# Editing a minibinder against a mannitol transporter subunit

The target is PTS mannitol transporter subunit IIC from Sporolactobacillus.

Target sequence: MENKTYGVLNVDLITVHLHATRKHEALTELTKMLADHNYIKNENDFIKSIISREKNGSTALGFGLVIPHGESKVVSRSILAIGISQHDVQWATPDDVPIRVIVLLAINSNRMNDFRIHQMQQVVSKLADEELINKLKSAGTKHEVIRLLTENE

Starting binder: SEEEEAKEAFRLEAFKEIPDLLDELVLVLRRLRRAGPEEVEKRREHRERIQQIKDRIDELLGMVRAL

Co-folded model of the target and the binder:
Amino acid sequence: MENKTYGVLNVDLITVHLHATRKHEALTELTKMLADHNYIKNENDFIKSIISREKNGSTALGFGLVIPHGESKVVSRSILAIGISQHDVQWATPDDVPIRVIVLLAINSNRMNDFRIHQMQQVVSKLADEELINKLKSAGTKHEVIRLLTENE
Amino acid sequence: SEEEEAKEAFRLEAFKEIPDLLDELVLVLRRLRRAGPEEVEKRREHRERIQQIKDRIDELLGMVRAL
Repeated sequence: MENKTYGVLNVDLITVHLHATRKHEALTELTKMLADHNYIKNENDFIKSIISREKNGSTALGFGLVIPHGESKVVSRSILAIGISQHDVQWATPDDVPIRVIVLLAINSNRMNDFRIHQMQQVVSKLADEELINKLKSAGTKHEVIRLLTENE
Repeated sequence: SEEEEAKEAFRLEAFKEIPDLLDELVLVLRRLRRAGPEEVEKRREHRERIQQIKDRIDELLGMVRAL
């Protein structure tokens, strides 16, 4: 079920019980969620786009947050997948705080849903707020995650 | 026609820039978070860059819609 007000946020693409324990497992788990809901046509190609983009610099922001992202023609529409983990996810970070919040951006290379890009930008900008990240770490439901990312404060 | 090809080429170039702008947004947010509170000028520069990126994305989307 997707949030019609925020087209880039879909409760079916959010888990508060991420199973992965390390980076590649986490990318695979979230990419499979996207593929199962027809947002991704080729999981390996999408993961390659994420890894290629990381050569520009790490997407681990510290404080337990990472924002992996890839732009690829295998993405049917731009969308977010979100994983909240109740355990540490092994991922190289700029500090000693283990990853618990993963916000994955899947970006459509064919363009066109300009409100999705604007919404994606708004979500990413909110993640500068450490208090928001703390609330996300403690979120117990997918709907709480959406509420936290769409409220105006 | 040459005009329609020019418009499509412009759309293509504009949308090639947007993923790079989103990538930079993530990287600048990382820099802002790592700057200490005493690094006032550095933090101000990162906040300004964040706003420039947001404005540029909005500008590109608006220009493409106008074509």

All structures and binding outcomes here are computer predictions, not measurements.

## Round 1: L22S + L61Y

Binder L22 lies against target I107 and Q121, and binder L61 against target D114 and I117. What happens with serine and tyrosine in their places?

Predicted affinity decreases, and the starting design remains the current lead. No reliable binding arrangement emerges. Lost nonpolar surface at 22 or added bulk at 61 could be responsible.

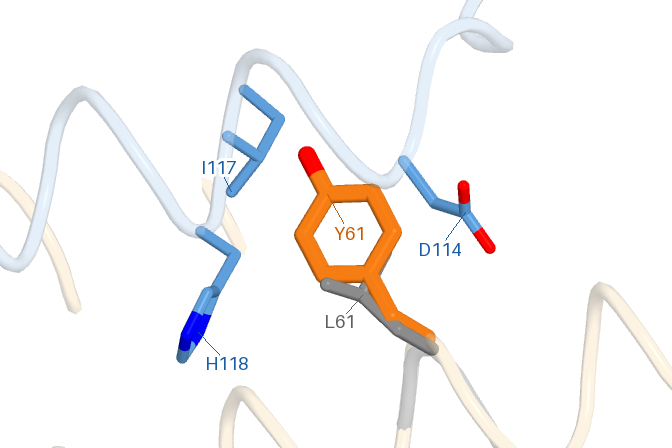
L61Y overlaid on the earlier pose near target D114, I117 and H118, with the old side chain gray, the new one orange and target residues blue. Throughout, dashed lines are the polar contacts of just the one model drawn; some don't hold up in repeat predictions, and the text doesn't count them.

## Round 2: F15M

Binder F15 rests on target R111 and M112. How does a flexible methionine compare with the ring?

It outperforms in silico, and F15M joins the current lead. M15 keeps only the M112 contact, while binder L27 picks up target N56. Methionine may settle more easily here, though the contacts alone don't explain the gain.

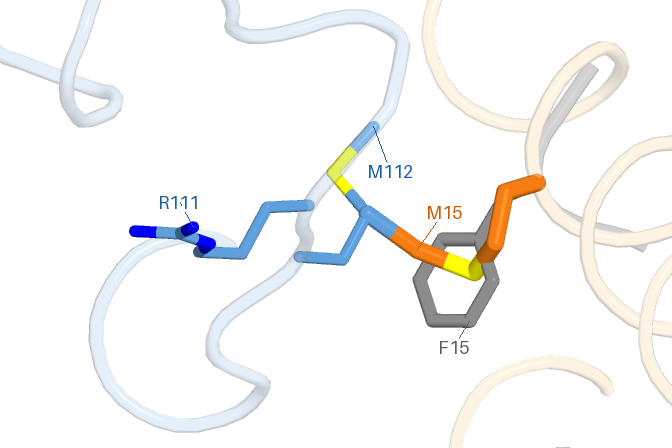
F15M beside target R111 and M112.

## Round 3: V26M + L61Q

Binder V26 nestles among target T59, I67 and H69, while binder L61 meets target D114 and I117. What if the first grows longer and the second turns polar?

The pair is computed to be strongly unfavorable, leaving the binder's placement uncertain. Methionine may crowd its neighbors, or glutamine may be a poor partner for I117.

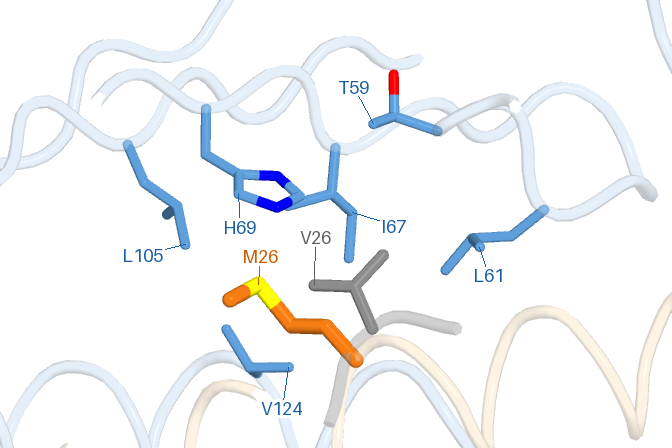
V26M among target T59, I67 and H69.

## Round 4: P19E

Binder P19 touches target E71, I107 and M112. Does glutamate suit this spot?

The variant underperforms in silico, with no dependable contacts to inspect. A negative charge beside target E71 plausibly causes repulsion.

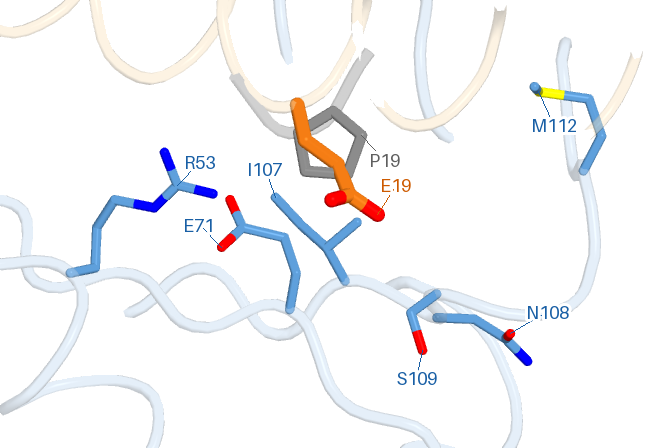
P19E near target E71, I107 and M112.

## Round 5: P19D

What about aspartate, a shorter acid, where binder P19 meets the same three target residues?

Predicted affinity decreases sharply, and the complex is unresolved. The shorter side chain may have even less freedom to steer its charge away from target E71 and the nonpolar I107.

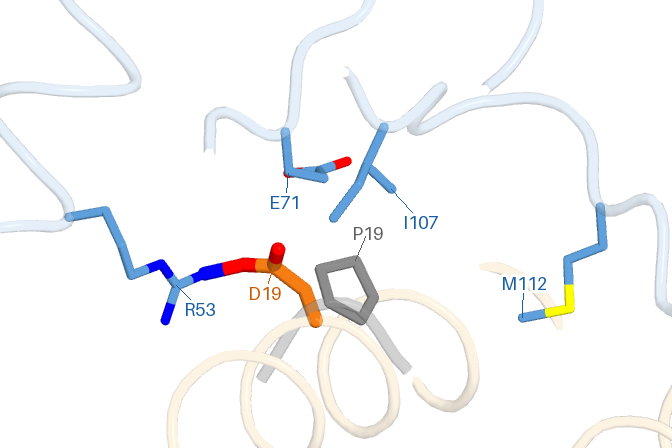
P19D near target R53, E71, I107 and M112.

## Round 6: L22Q + R33Y

Binder L22 contacts target I107 and Q121. Binder R33 leans on target L61 and F63 and hydrogen bonds to the backbone of target L127. How do glutamine and tyrosine fare there?

Together they underperform badly in silico, without a clear docking position. Glutamine makes a greasy contact polar, and tyrosine may be unable to reproduce arginine's hydrogen bond. Either could matter.

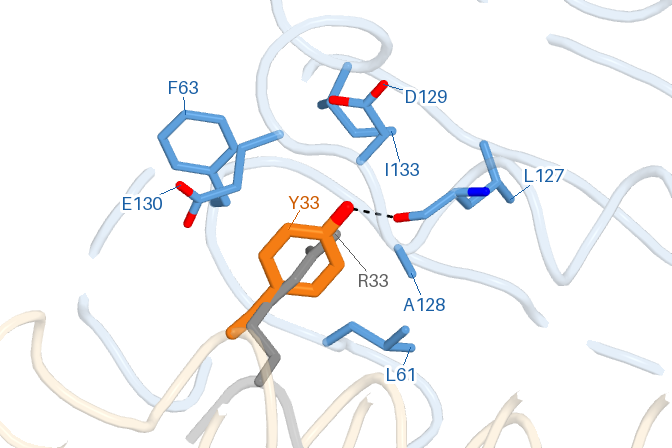
R33Y near target L61, F63 and L127.

## Round 7: V26W + I57M

Binder V26 sits against target T59, I67 and H69, whereas binder I57 only grazes target I117. What do a large ring and an unbranched chain bring?

The result is a large decrease in predicted affinity. The modelled complex is unreliable, but crowding at 26 would fit both this round and round 3. Neither tests that position alone.

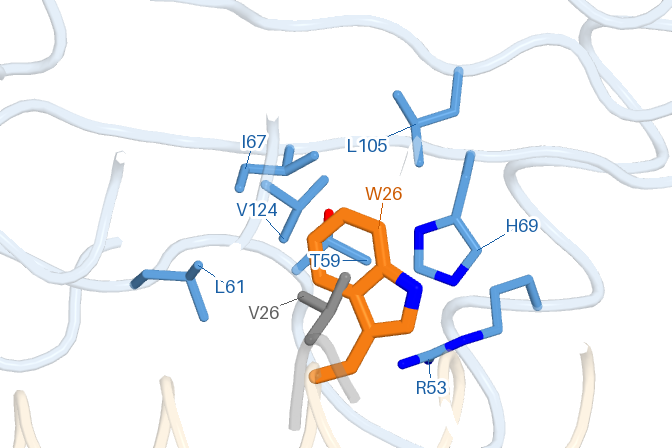
V26W among target T59, L61, I67 and H69.

## Round 8: K54L

On the binder's second helix, K54 lies along target Q121. Can leucine do that job?

The swap is computed to be highly unfavorable, and no convincing fit appears. Leucine is shorter, branched and without a polar tip, so it may be ill suited to reaching a glutamine.

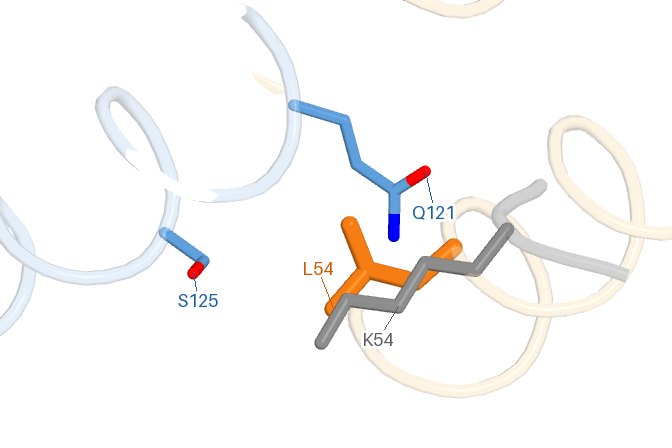
K54L beside target Q121 and S125.

## Round 9: L22Y + L25K

Binder L22 touches target I107 and Q121, and binder L25 touches target Q121 and V124. What follows when they become tyrosine and lysine?

Predicted affinity decreases steeply, and the new contacts cannot be trusted. Burying a hydroxyl or a charge against this partly nonpolar surface probably carries a cost.

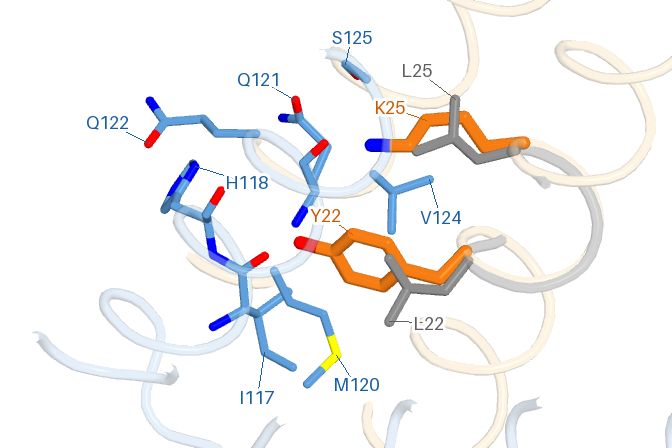
L22Y + L25K overlaid on the earlier pose near target M120, Q121 and V124.

## Round 10: L61F

Binder L61 sits beside target D114 and I117. Is phenylalanine, also nonpolar, a match for them?

It underperforms in silico, with no settled binding mode. Tyrosine and glutamine here also appeared in losing variants, which suggests that leucine's size and shape matter along with its greasiness.

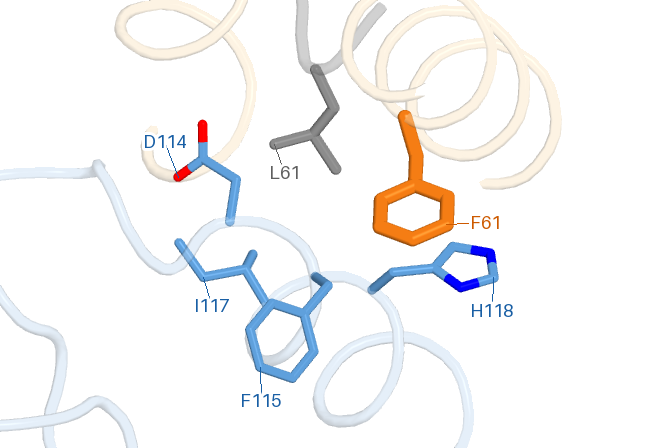
L61F near target D114, I117 and H118.

## Round 11: P19A

How does small, uncharged alanine do in place of binder P19, against target E71, I107 and M112?

The edit is computed to be unfavorable. A19 only brushes target E71, I107 and S109. Binder M15 gains target I117, but binder D23 loses a hydrogen bond to target N56. In this setting, alanine seems to leave a gap that proline filled.

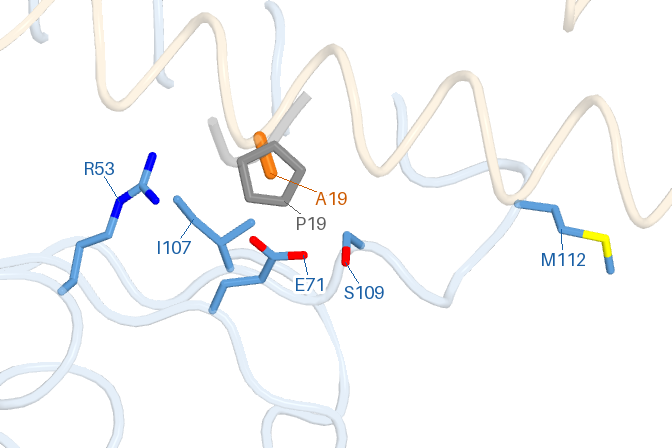
P19A near target E71, I107 and S109.

## Round 12: L22F + K54Y

Binder L22 and K54 both touch target Q121, and L22 also reaches target I107. What if both become aromatic?

Predicted affinity increases greatly, and both edits join F15M in the current lead. The binder shifts: F22 now meets target L105, M120, Q121 and V124, while Y54 stays with Q121. Binder R11, P19 and V26 gain target N110, H69 and L61, respectively. Binder P19 leaves target M112, and binder D23 loses its packing against target R53 and its hydrogen bond to N56.

Phenylalanine plausibly fills a broader nonpolar patch, and tyrosine, like lysine, offers reach and a polar tip. The credit cannot be divided between them.

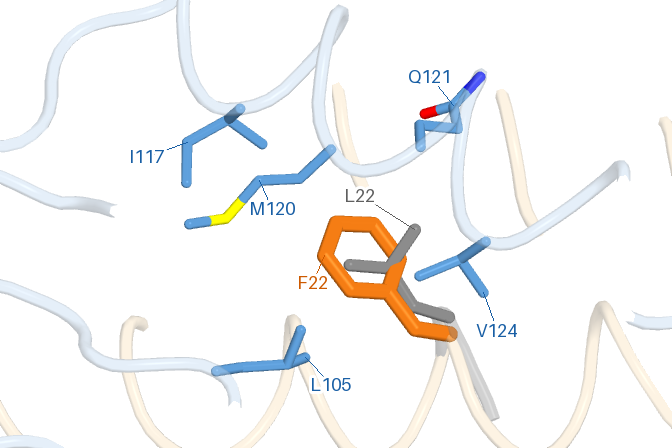
L22F near target L105, M120, Q121 and V124, with the old binder overlaid on the new pose.

## Round 13: F22M

Can methionine stand in for binder F22 against target L105, M120, Q121 and V124?

It underperforms by a wide margin in silico, and the binder has no well-defined seat. The shifted arrangement appears to depend on a broad, rigid ring that a flexible chain cannot mimic.

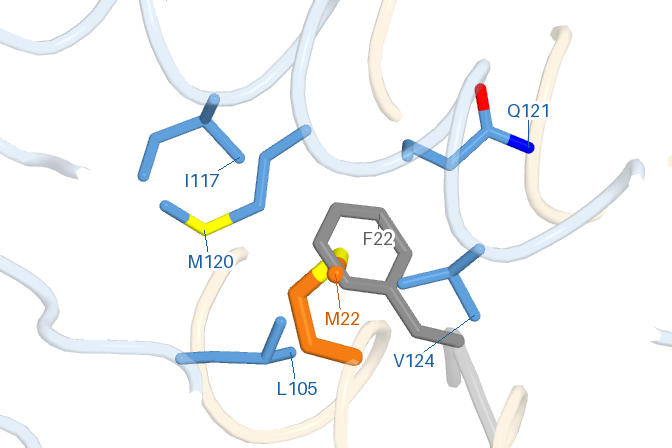
F22M among target L105, M120, Q121 and V124.

## Round 14: L29S + D58H

Binder L29 covers target S125 and A128, and binder D58 hydrogen bonds to target H118. What comes of serine and histidine here?

This combination is computed to be very unfavorable and yields no credible complex. Serine may cover too little surface, or histidine may pair less well with H118 than aspartate does.

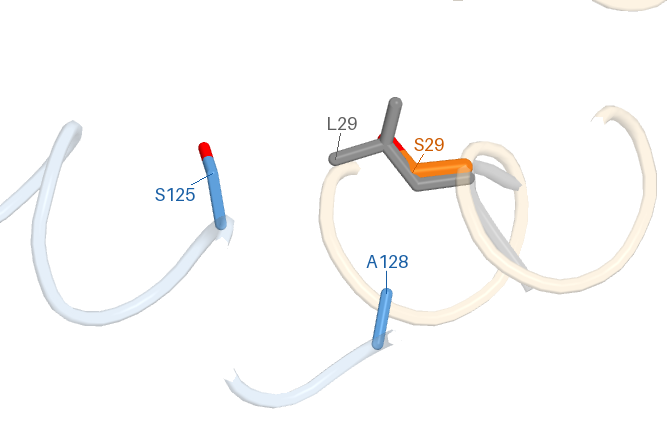
L29S overlaid on the earlier pose beside target S125 and A128.

## Round 15: P19A + D23L

Binder P19 now touches target H69, E71 and I107. Binder D23 forms a salt bridge with target R53, hydrogen bonds to target H69 and contacts target L61. How do alanine and leucine compare?

The pair outperforms in silico and enters the current lead. A19 touches H69, while L23 spreads across target T59, L61, I67 and H69. Binder D20 gains a hydrogen bond to H69, and binder L12 and M15 reach target S109 and E71, respectively. Binder R11 loosens from target N110, and binder F22 from target L105.

Leucine's nonpolar packing may outweigh the lost salt bridge. P19A alone was unfavorable, which points toward D23L, but that was on an earlier lead.

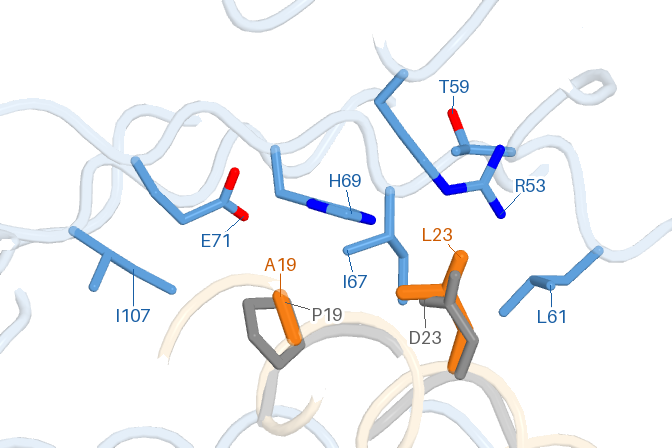
P19A + D23L near target R53, T59, L61, I67 and H69.

## Round 16: R11S + R30N

Binder R11 skims target S109 and N110. Binder R30 hydrogen bonds to the backbone of target L61 and forms a salt bridge with target E130. What do shorter, neutral side chains change?

Predicted affinity is essentially unchanged, so the current lead keeps both arginines. S11 hydrogen bonds to the backbone of target S109. N30 rests on target A128 and hydrogen bonds to its backbone and to E130. The new bonds may roughly repay those lost.

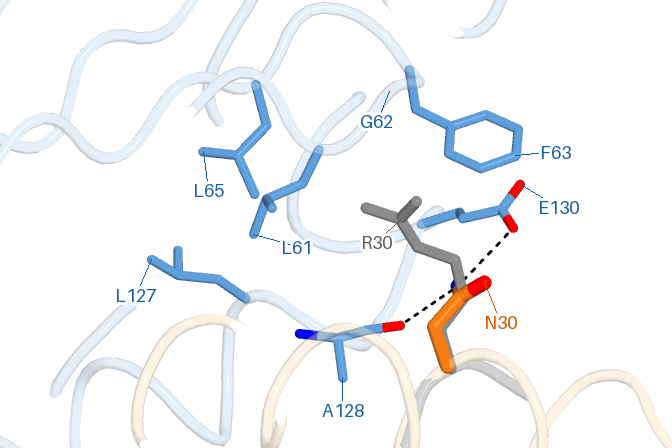
R30N near target L61, A128 and E130.

## The resulting design

The best design overall carries F15M + P19A + L22F + D23L + K54Y and far outperforms the start in silico.

Final binder: SEEEEAKEAFRLEAMKEIADLFLELVLVLRRLRRAGPEEVEKRREHRERIQQIYDRIDELLGMVRAL

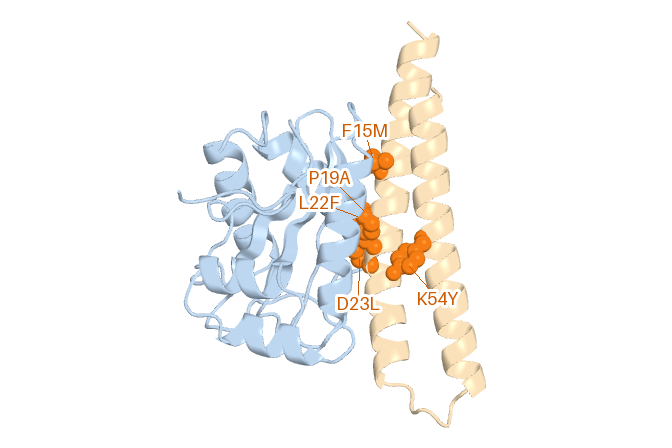
The final complex, with the target pale blue, the binder pale orange and side chains that differ from the start as orange spheres.

## What this target wants

The predictions favor a nonpolar stripe along the binder's first helix: methionine at 15 against target I107 and M112, phenylalanine at 22 against target M120, Q121 and V124, and leucine at 23 against target T59, L61, I67 and H69. Binder V26 and L29 extend it toward target A128. On the second helix, they favor a long, polar-tipped residue at 54 beside target Q121 and leucine at 61 against target I117.

Polar contacts surround this core, with binder D20 paired to target R53 and H69, D58 to target H118, and R65 to target D114. Position 30 can reach target E130 with arginine or asparagine.

Single edits argue against acids at binder position 19, methionine at 22, leucine at 54 and phenylalanine at 61. Alanine at 19 appears in a favorable design only alongside L23. Paired edits warn, less firmly, against bulk at 26, polar residues at 22, 25 or 29, and replacing binder R33 or D58.